The target was a DUF5678 domain-containing protein from Catenulispora.

Target sequence: MITEPLPPLLAAVEHELTRQREEFATRYGMDLDLVAVVDEEAGTVVIAGECLKSWGPRTVLEARISRAGLRSETHAPDMLIVVYPASDQDPA

Starting nanobody, numbered sequentially: QVQLVESGGGLVQAGGSLKVSCAASGRLFGKYILAWFRQAPGKEREFVSGILYDGFAYYADSVKGRFTISRDNTKNTVSLQMDSLKPEDTAVYYCAAESWSYDSSGRVTFDDYWGQGTQVTVSS

Backbone model:
């Protein structure tokens, strides 16, 4: 499987998570417990957190990832897998 | 206790426009995320558009540029203006609201409210 470099992907995801945490804390008084980890074997970044089981935080995060030019996929109720949208075929 | 009631659905030709609206009955207190979801026959319910308490709007990629969500906090309503409609937009459209609270252990809990849906049919 061909993937793009992981350090820029992780950095982009961390930027969006920082923005997401700040916005929810400011607007709603809600501390989002979100973490990003690299899955080197899959060549992806995984965002995890219990708040992703709820549609509110999850849909906002998905929209932010899309706006940043990335793709996200739901693998489990509390996770999002983030990939580059380029050259690879449909990751579903 | 919140009840959400959708209205404005109907039949429209492809390329046409339609506005669906949702009114919350009962008292909405605090800050809510409001959204529209849709479900076509035989498919899972999917997110369409959301709007934060302060008016920040966001959209699924499939409707971006064609749909516009708005909210009126005074009337506790949210609306979805749907332009350039396509047959694949045919679905039951559901209004949703979500709030949160902290339980006694400090863990966040989410409270979801859903309407009964309004049918939108786009003919080709």
């Amino acid at each position: 499987m061909i993937t793009e470099p992981l350090p820029p992907l992780l950095a982009a995801v961390e930027h969006e998570l920082t923005r997401q945490r700040e916005e929810f804390a400011t607007r709603y008084g809600m501390d989002l417990d979100l973490v990003a980890v690299v899955d080197e074997e899959a060549g992806t970044v995984v965002i995890a957190g219990e708040c992703l089981k709820s549609w509110g935080p999850r849909t906002v995060l998905e929209a932010r990832i899309s706006r940043a030019g990335l793709r996200s996929e739901t693998h489990a109720p509390d996770m999002l897998i983030v990939v580059y949208p380029a050259s690879d075929q449909d990751p579903a | 206790q919140v009840q959400l009631v959708e209205s404005g659905g109907g039949l429209v030709q492809a390329g046409g426009s339609l506005k669906v609206s949702c009114a919350a009955s009962g008292r909405l207190f605090g800050k809510y995320i409001l959204a529209w979801f849709r479900q076509a026959p035989g498919k899972e319910r999917e997110f369409v558009s959301g709007i934060l308490y302060d008016g920040f709007a966001y959209y699924a990629d499939s409707v971006k540029g064609r749909f516009t969500i708005s909210r009126d906090n005074t009337k506790n309503t949210v609306s979805l203006q749907m332009d350039s409609l396509k047959p694949e937009d045919t679905a039951v459209y559901y209004c949703a609201a979500e709030s949160w609270s902290y339980d006694s252990s400090g863990r966040v809990t989410f409270d979801d409210y859903w309407g009964q849906g309004t049918q939108v049919t786009v003919s080709s």

The structures here were modeled rather than measured, so read every effect on binding as a prediction.

The first variant combined F110R and D112T in CDR3. Phe110 lay against the target's Met30, Cys51, Ser54 and Pro57, while Asp112 hydrogen-bonded to target Trp55. On a quick pass, the pair seemed to hurt predicted binding. Arg110 made only a hydrogen bond to Ser54, and Thr112 hardly reached Trp55. A charged group was probably a poor fit for the largely nonpolar patch under Phe110.

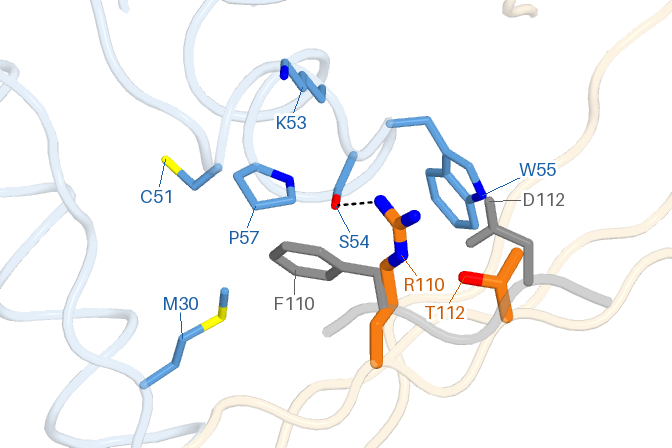
F110R and D112T near target Met30, Ser54, Trp55 and Pro57, with old side chains gray, new ones orange and target residues blue. Throughout, dashed lines are the polar contacts of just the one model drawn; the discussion ignores those that don't recur across predictions.

Next came A96K with F110L. Ala96 sat against target Trp55, and Phe110 covered the Met30 patch. The variant gave a large predicted affinity loss. No reliable pose emerged, but a long, charged lysine may not have fitted where a methyl group had met the indole.

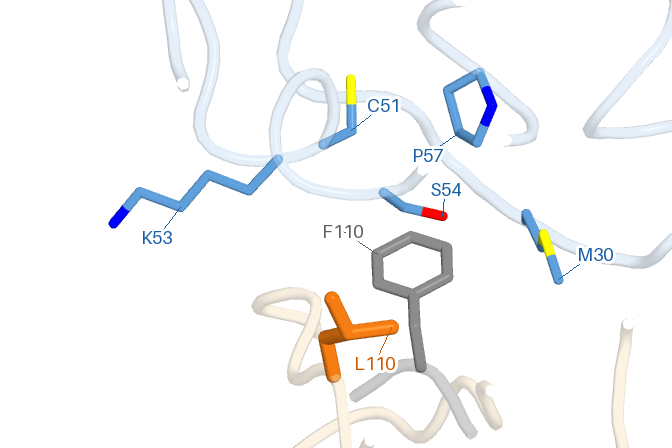
F110L beside target Met30, Cys51, Ser54 and Pro57.

Y53D and D54K altered CDR2, where Tyr53 touched target Tyr28 and bonded to it through the backbone, and Asp54 formed a salt bridge with target Arg27. With both introduced, the computed verdict was essentially no change, and the parent stayed. Asp53 only grazed those residues, while Lys54 rested against Arg27. The salt bridge apparently mattered little.

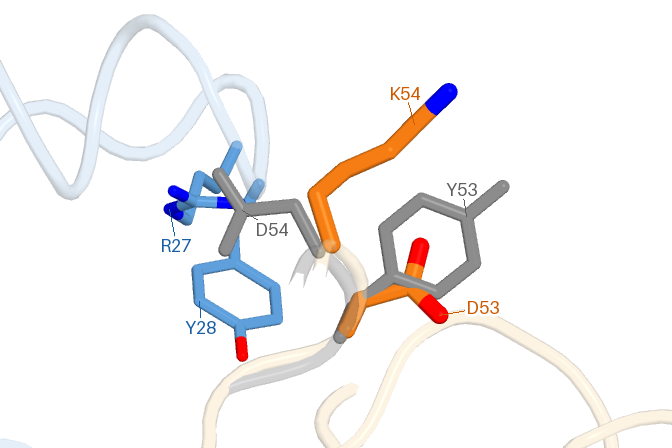
Y53D and D54K near target Arg27 and Tyr28.

Y58E was paired with D112S. Tyr58 hydrogen-bonded to target Thr59 and covered Thr59, Val60 and Ala63, while Asp112 bonded to Trp55. A first look suggested much weaker predicted binding. The complex could not be modeled with confidence, though glutamate would plausibly be a poor cover for that nonpolar helix face.

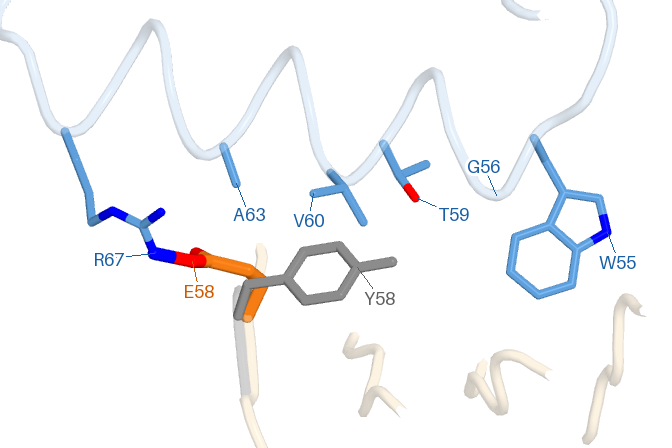
Y58E near target Thr59, Val60 and Ala63.

A96D and W100L changed the alanine against target Trp55 and a tryptophan that touched target Tyr28 and Met30 and bonded to the Tyr28 backbone. Predicted affinity fell steeply, and again there was no dependable pose. Like the earlier lysine, aspartate may have buried a charge beside Trp55, although neither was tested alone.

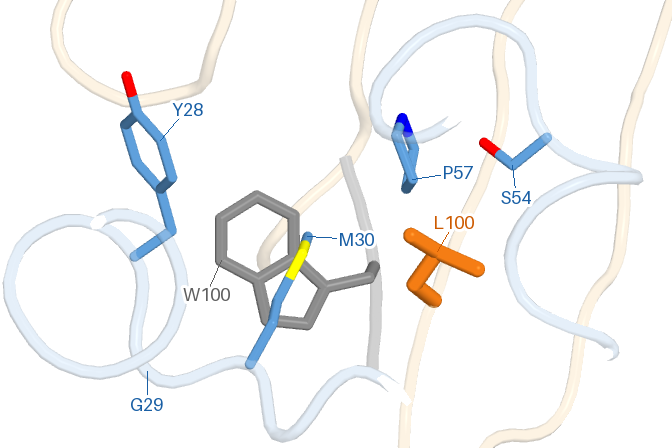
W100L near target Tyr28, Gly29 and Met30.

Y58N with W100E replaced two aromatics, one on the target's Thr59 helix and one against its Tyr28 and Met30. The modeled verdict was severe impairment. Asn58 bonded to the Thr59 backbone and touched Ala63 but missed Val60, while Glu100 kept only Met30. Binder Tyr102 also lost its bond to the target's Asp31 backbone. Reduced coverage of the helix was one likely cost.

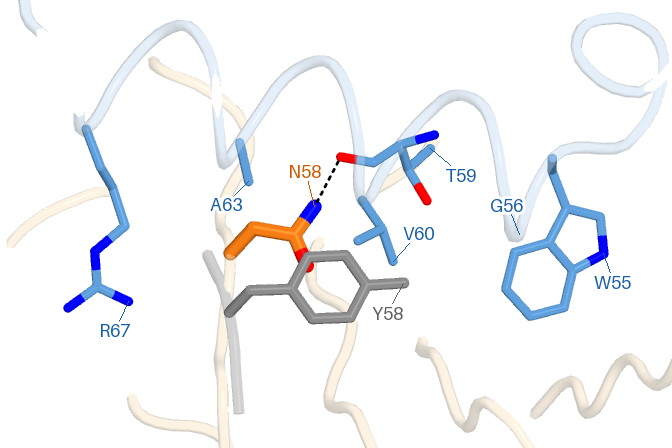
Y58N beside target Thr59, Val60 and Ala63.

Y32F and Y53I both lay near target Tyr28, which CDR1's Tyr32 only brushed and Tyr53 contacted by packing and a backbone bond. This pair seemed to help predicted binding and became the parent. Phe32 gained a backbone hydrogen bond to Tyr28 and Ile53 kept both of the old interactions, although binder Glu98 lost a bond to target Trp55. Dropping the hydroxyl may have let residue 32 settle closer, but the credit could not be divided.

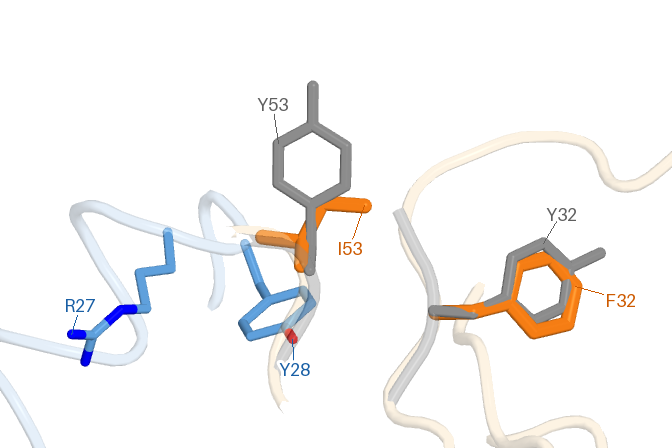
Y32F and Y53I near target Arg27 and Tyr28.

A35P and D112G followed. Ala35 touched target Trp55, which Asp112 now barely reached. The variant showed a large loss in predicted affinity. Pro35 still met Trp55 and Gly112 had no stable contact, while binder Lys31 and Leu52 lost interactions around target Arg27 and Tyr28. Proline in a strand, or a floppy glycine, may have disturbed the loops' support.

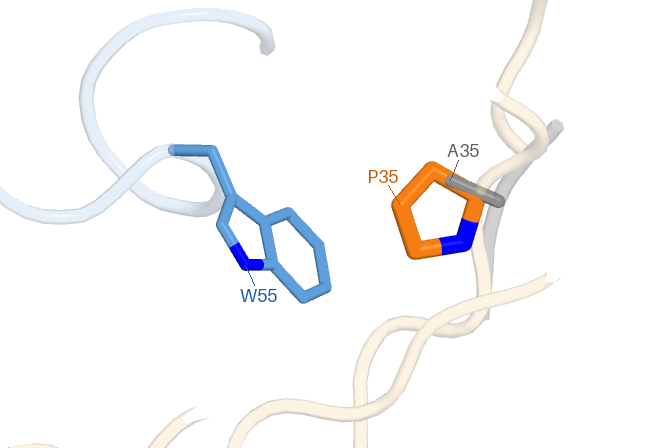
A35P beside target Trp55.

K31I was combined with F56Y. The binder's Lys31 bonded to the backbone of target Arg27 and touched Tyr28, and its Phe56 leaned on target Arg67. The computed verdict was improvement, so both mutations were carried forward. Ile31 made no lasting contact, but Tyr56 hydrogen-bonded to Arg67. Binder Phe32 picked up target Phe24 and Met30 as binder Ile33 let go of Phe24 and Tyr28. Either the new hydroxyl or this repacking could have helped.

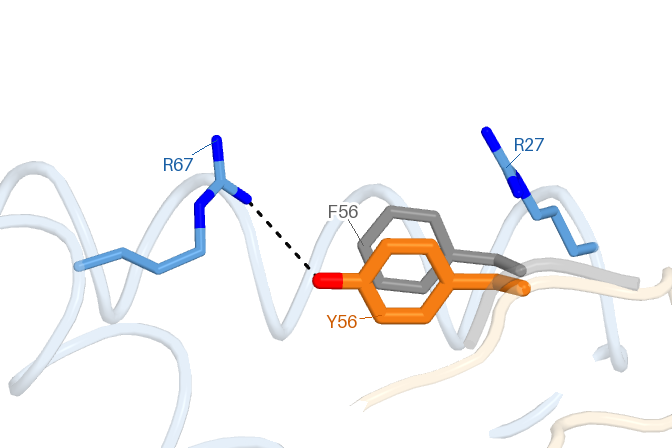
F56Y with target Arg27 and Arg67.

Y58R and E98F replaced the tyrosine on the target's Thr59 helix and a glutamate that touched target Ser54 and Trp55 and bonded to the Trp55 and Gly56 backbone. Together they appeared to hurt predicted binding badly. No trustworthy pose was found. Phenylalanine could not have made those side-chain hydrogen bonds, and arginine probably suited the helix poorly.

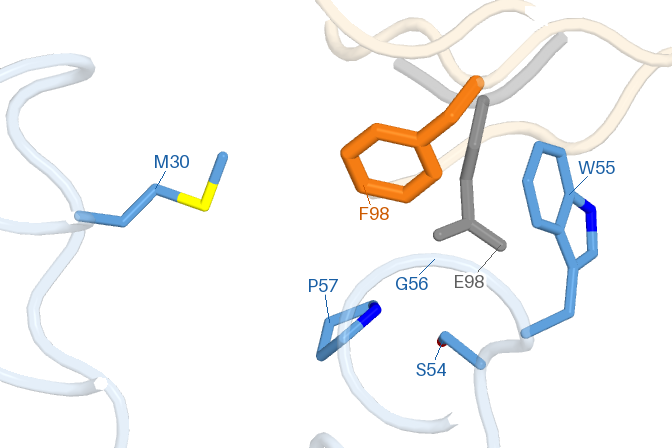
E98F laid onto the parent's pose, near target Ser54, Trp55 and Gly56.

Y58L and F110W changed the rings covering the target's Thr59 helix and Met30 patch. The result was a steep predicted affinity loss. Leu58 still touched Thr59, Val60 and Ala63 but lacked the hydrogen bond. Trp110 bonded to Ser54 and lost Cys51, while binder Val108 came off Met30. Greasy contact alone may not have sufficed at 58, or tryptophan may have been too bulky at 110.

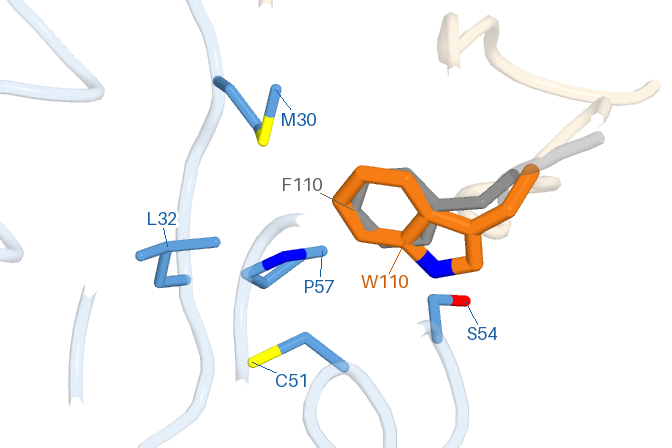
F110W near target Met30, Cys51, Ser54 and Pro57.

Then came I33H with V108K. Ile33 rested on target Trp55 and Gly56, and Val108 on target Met30. With these in place, binding was predicted to be much worse. His33 kept the same neighbors, while Lys108 traded Met30 for a bond to the Asp31 backbone. Both put polar groups on nonpolar surface, which likely outweighed that bond.

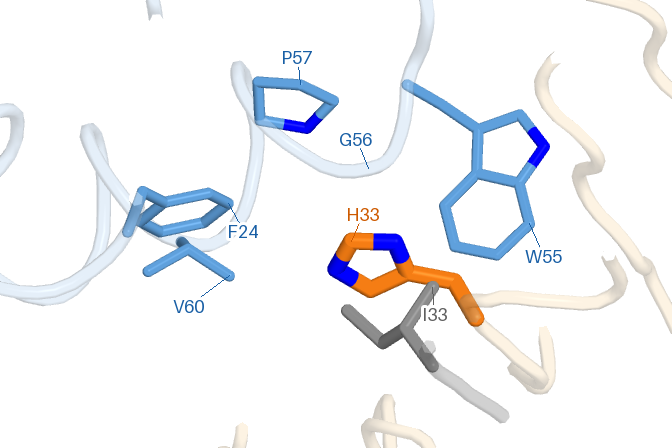
I33H beside target Phe24, Trp55 and Gly56.

I53F and D112M changed one residue lying on target Tyr28 and another at the fringe of Trp55. Predicted binding seemed to suffer greatly. No convincing pose was obtained, and the parent's contacts did not explain why, especially as position 53 had originally held an aromatic.

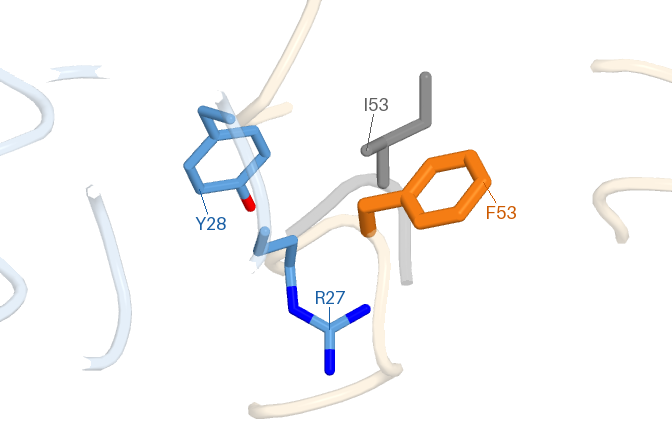
I53F near target Arg27 and Tyr28.

L34A and V108A shortened Leu34, which scarcely touched target Trp55, and Val108, which met target Met30. This variant lost predicted affinity. Both alanines kept those contacts, but binder Phe32 lost target Phe24 and Met30. Position 34 normally points into a nanobody's core, so trimming it may have loosened CDR1.

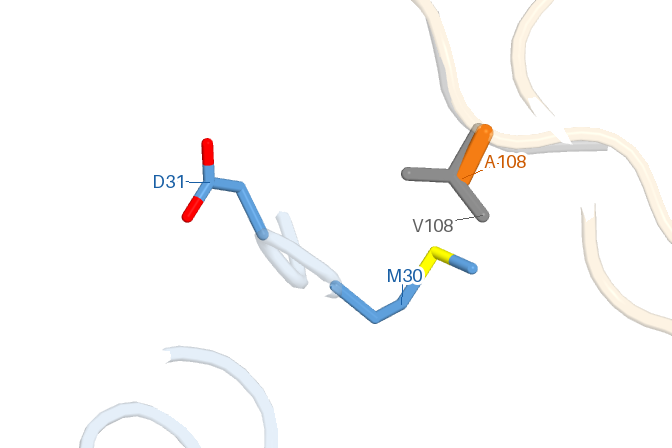
V108A near target Met30 and Asp31.

W100G was paired with V108L. Trp100 now lay over target Gly29 and Met30, and Val108 also touched Met30. The computed verdict was improvement, making this the new parent. Gly100 barely reached Met30, while Leu108 packed against it. Binder Phe32 added target Gly56, and Tyr102 regained its bond to the Asp31 backbone. Removing the indole may have let the loops settle, with leucine covering Met30. It also suggested that the earlier losses with W100L and W100E owed more to their partner mutations.

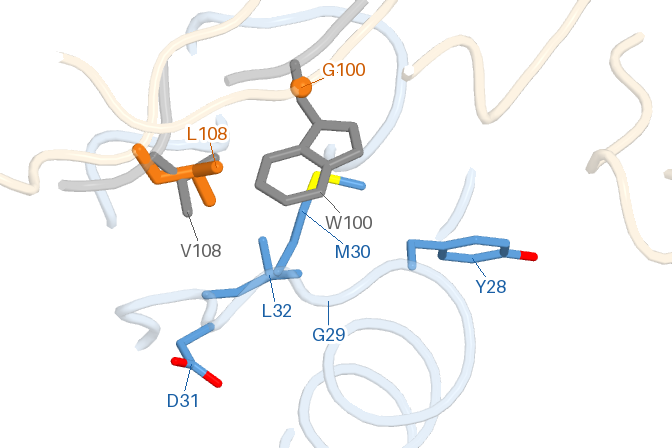
W100G and V108L near target Gly29, Met30 and Asp31.

L28T and F110L changed the binder's Leu28, which had no consistent target contact, and the ring on the target's Met30 patch. On a quick pass, the pair looked binding-neutral in the model and was not kept. Thr28 stayed clear of the target, and Leu110 retained Met30, Cys51, Ser54 and Pro57. An aliphatic group apparently sufficed here, pointing to A96K as the likelier problem in the earlier F110L variant.

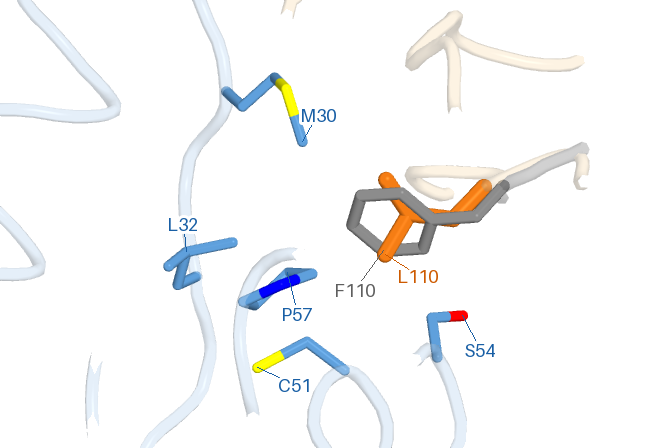
F110L among target Met30, Cys51, Ser54 and Pro57.

L52F came with E98T. Leu52 touched target Tyr28, while Glu98 bonded to target Trp55 and the backbone of Trp55 and Gly56. Predicted affinity dropped sharply. The pose shifted, Phe52 met target Phe24 instead, and Thr98 had no stable contact. Threonine was probably too short for glutamate's hydrogen bonds, though the bulkier Phe52 could also have displaced the binder.

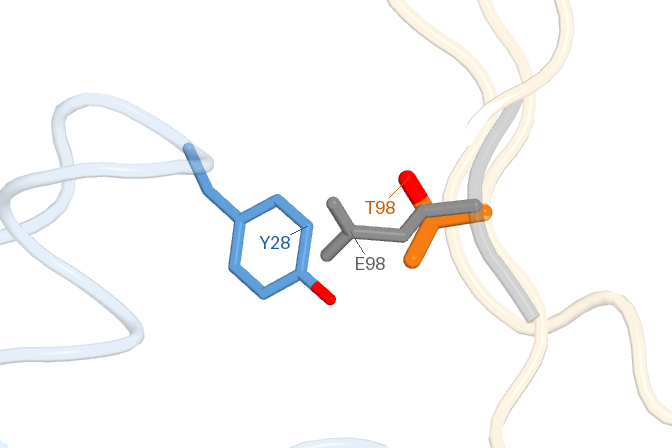
E98T with target Tyr28, showing the parent laid onto the variant's pose.

The best design carried K31I, Y32F, Y53I, F56Y, W100G and V108L. It had a confidently modeled interface and was predicted to bind far better than the start.

Final sequence: QVQLVESGGGLVQAGGSLKVSCAASGRLFGIFILAWFRQAPGKEREFVSGILIDGYAYYADSVKGRFTISRDNTKNTVSLQMDSLKPEDTAVYYCAAESGSYDSSGRLTFDDYWGQGTQVTVSS

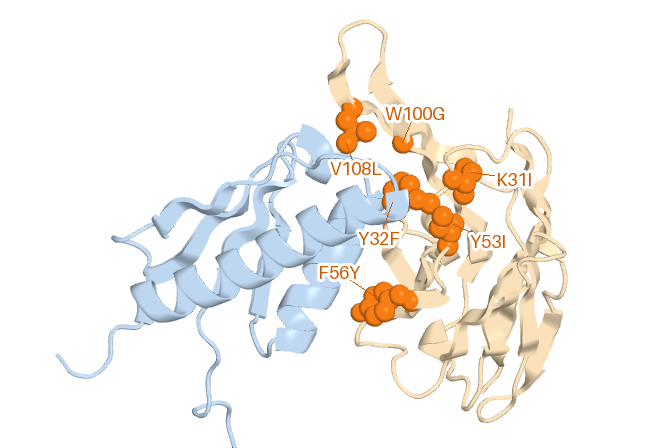
The final complex, with the target pale blue, the binder pale orange and the mutated side chains as orange spheres.

Overall, the predictions favored a close nonpolar fit with a few well-placed hydrogen bonds. Target Trp55 was surrounded by binder Ile33, Ala35, Phe37 and Ala96, with Glu98 supplying bonds to it and the adjacent backbone. Binder Phe32 spanned target Phe24, Tyr28, Met30, Gly56 and Pro57, while Leu52 and Ile53 also covered Tyr28. The Met30 patch suited leucine at 108 and phenylalanine or leucine at 110, with no need for a large residue at 100. Tyr58 offered both a ring and a hydroxyl to the Thr59 helix, and every variant replacing it fared much worse. At the edges, binder Tyr56 bonded to target Arg67 and Tyr102 to the Gly29 and Asp31 backbone, whereas the Arg27 salt bridge looked dispensable.

The models argued against charges at 96, 108 or 110, histidine at 33, proline at 35, a trimmed Leu34 and replacing Glu98. Every variant changing Asp112 also lost ground, despite its slight contact. Since all mutations came in pairs, these single-position preferences remained inferences.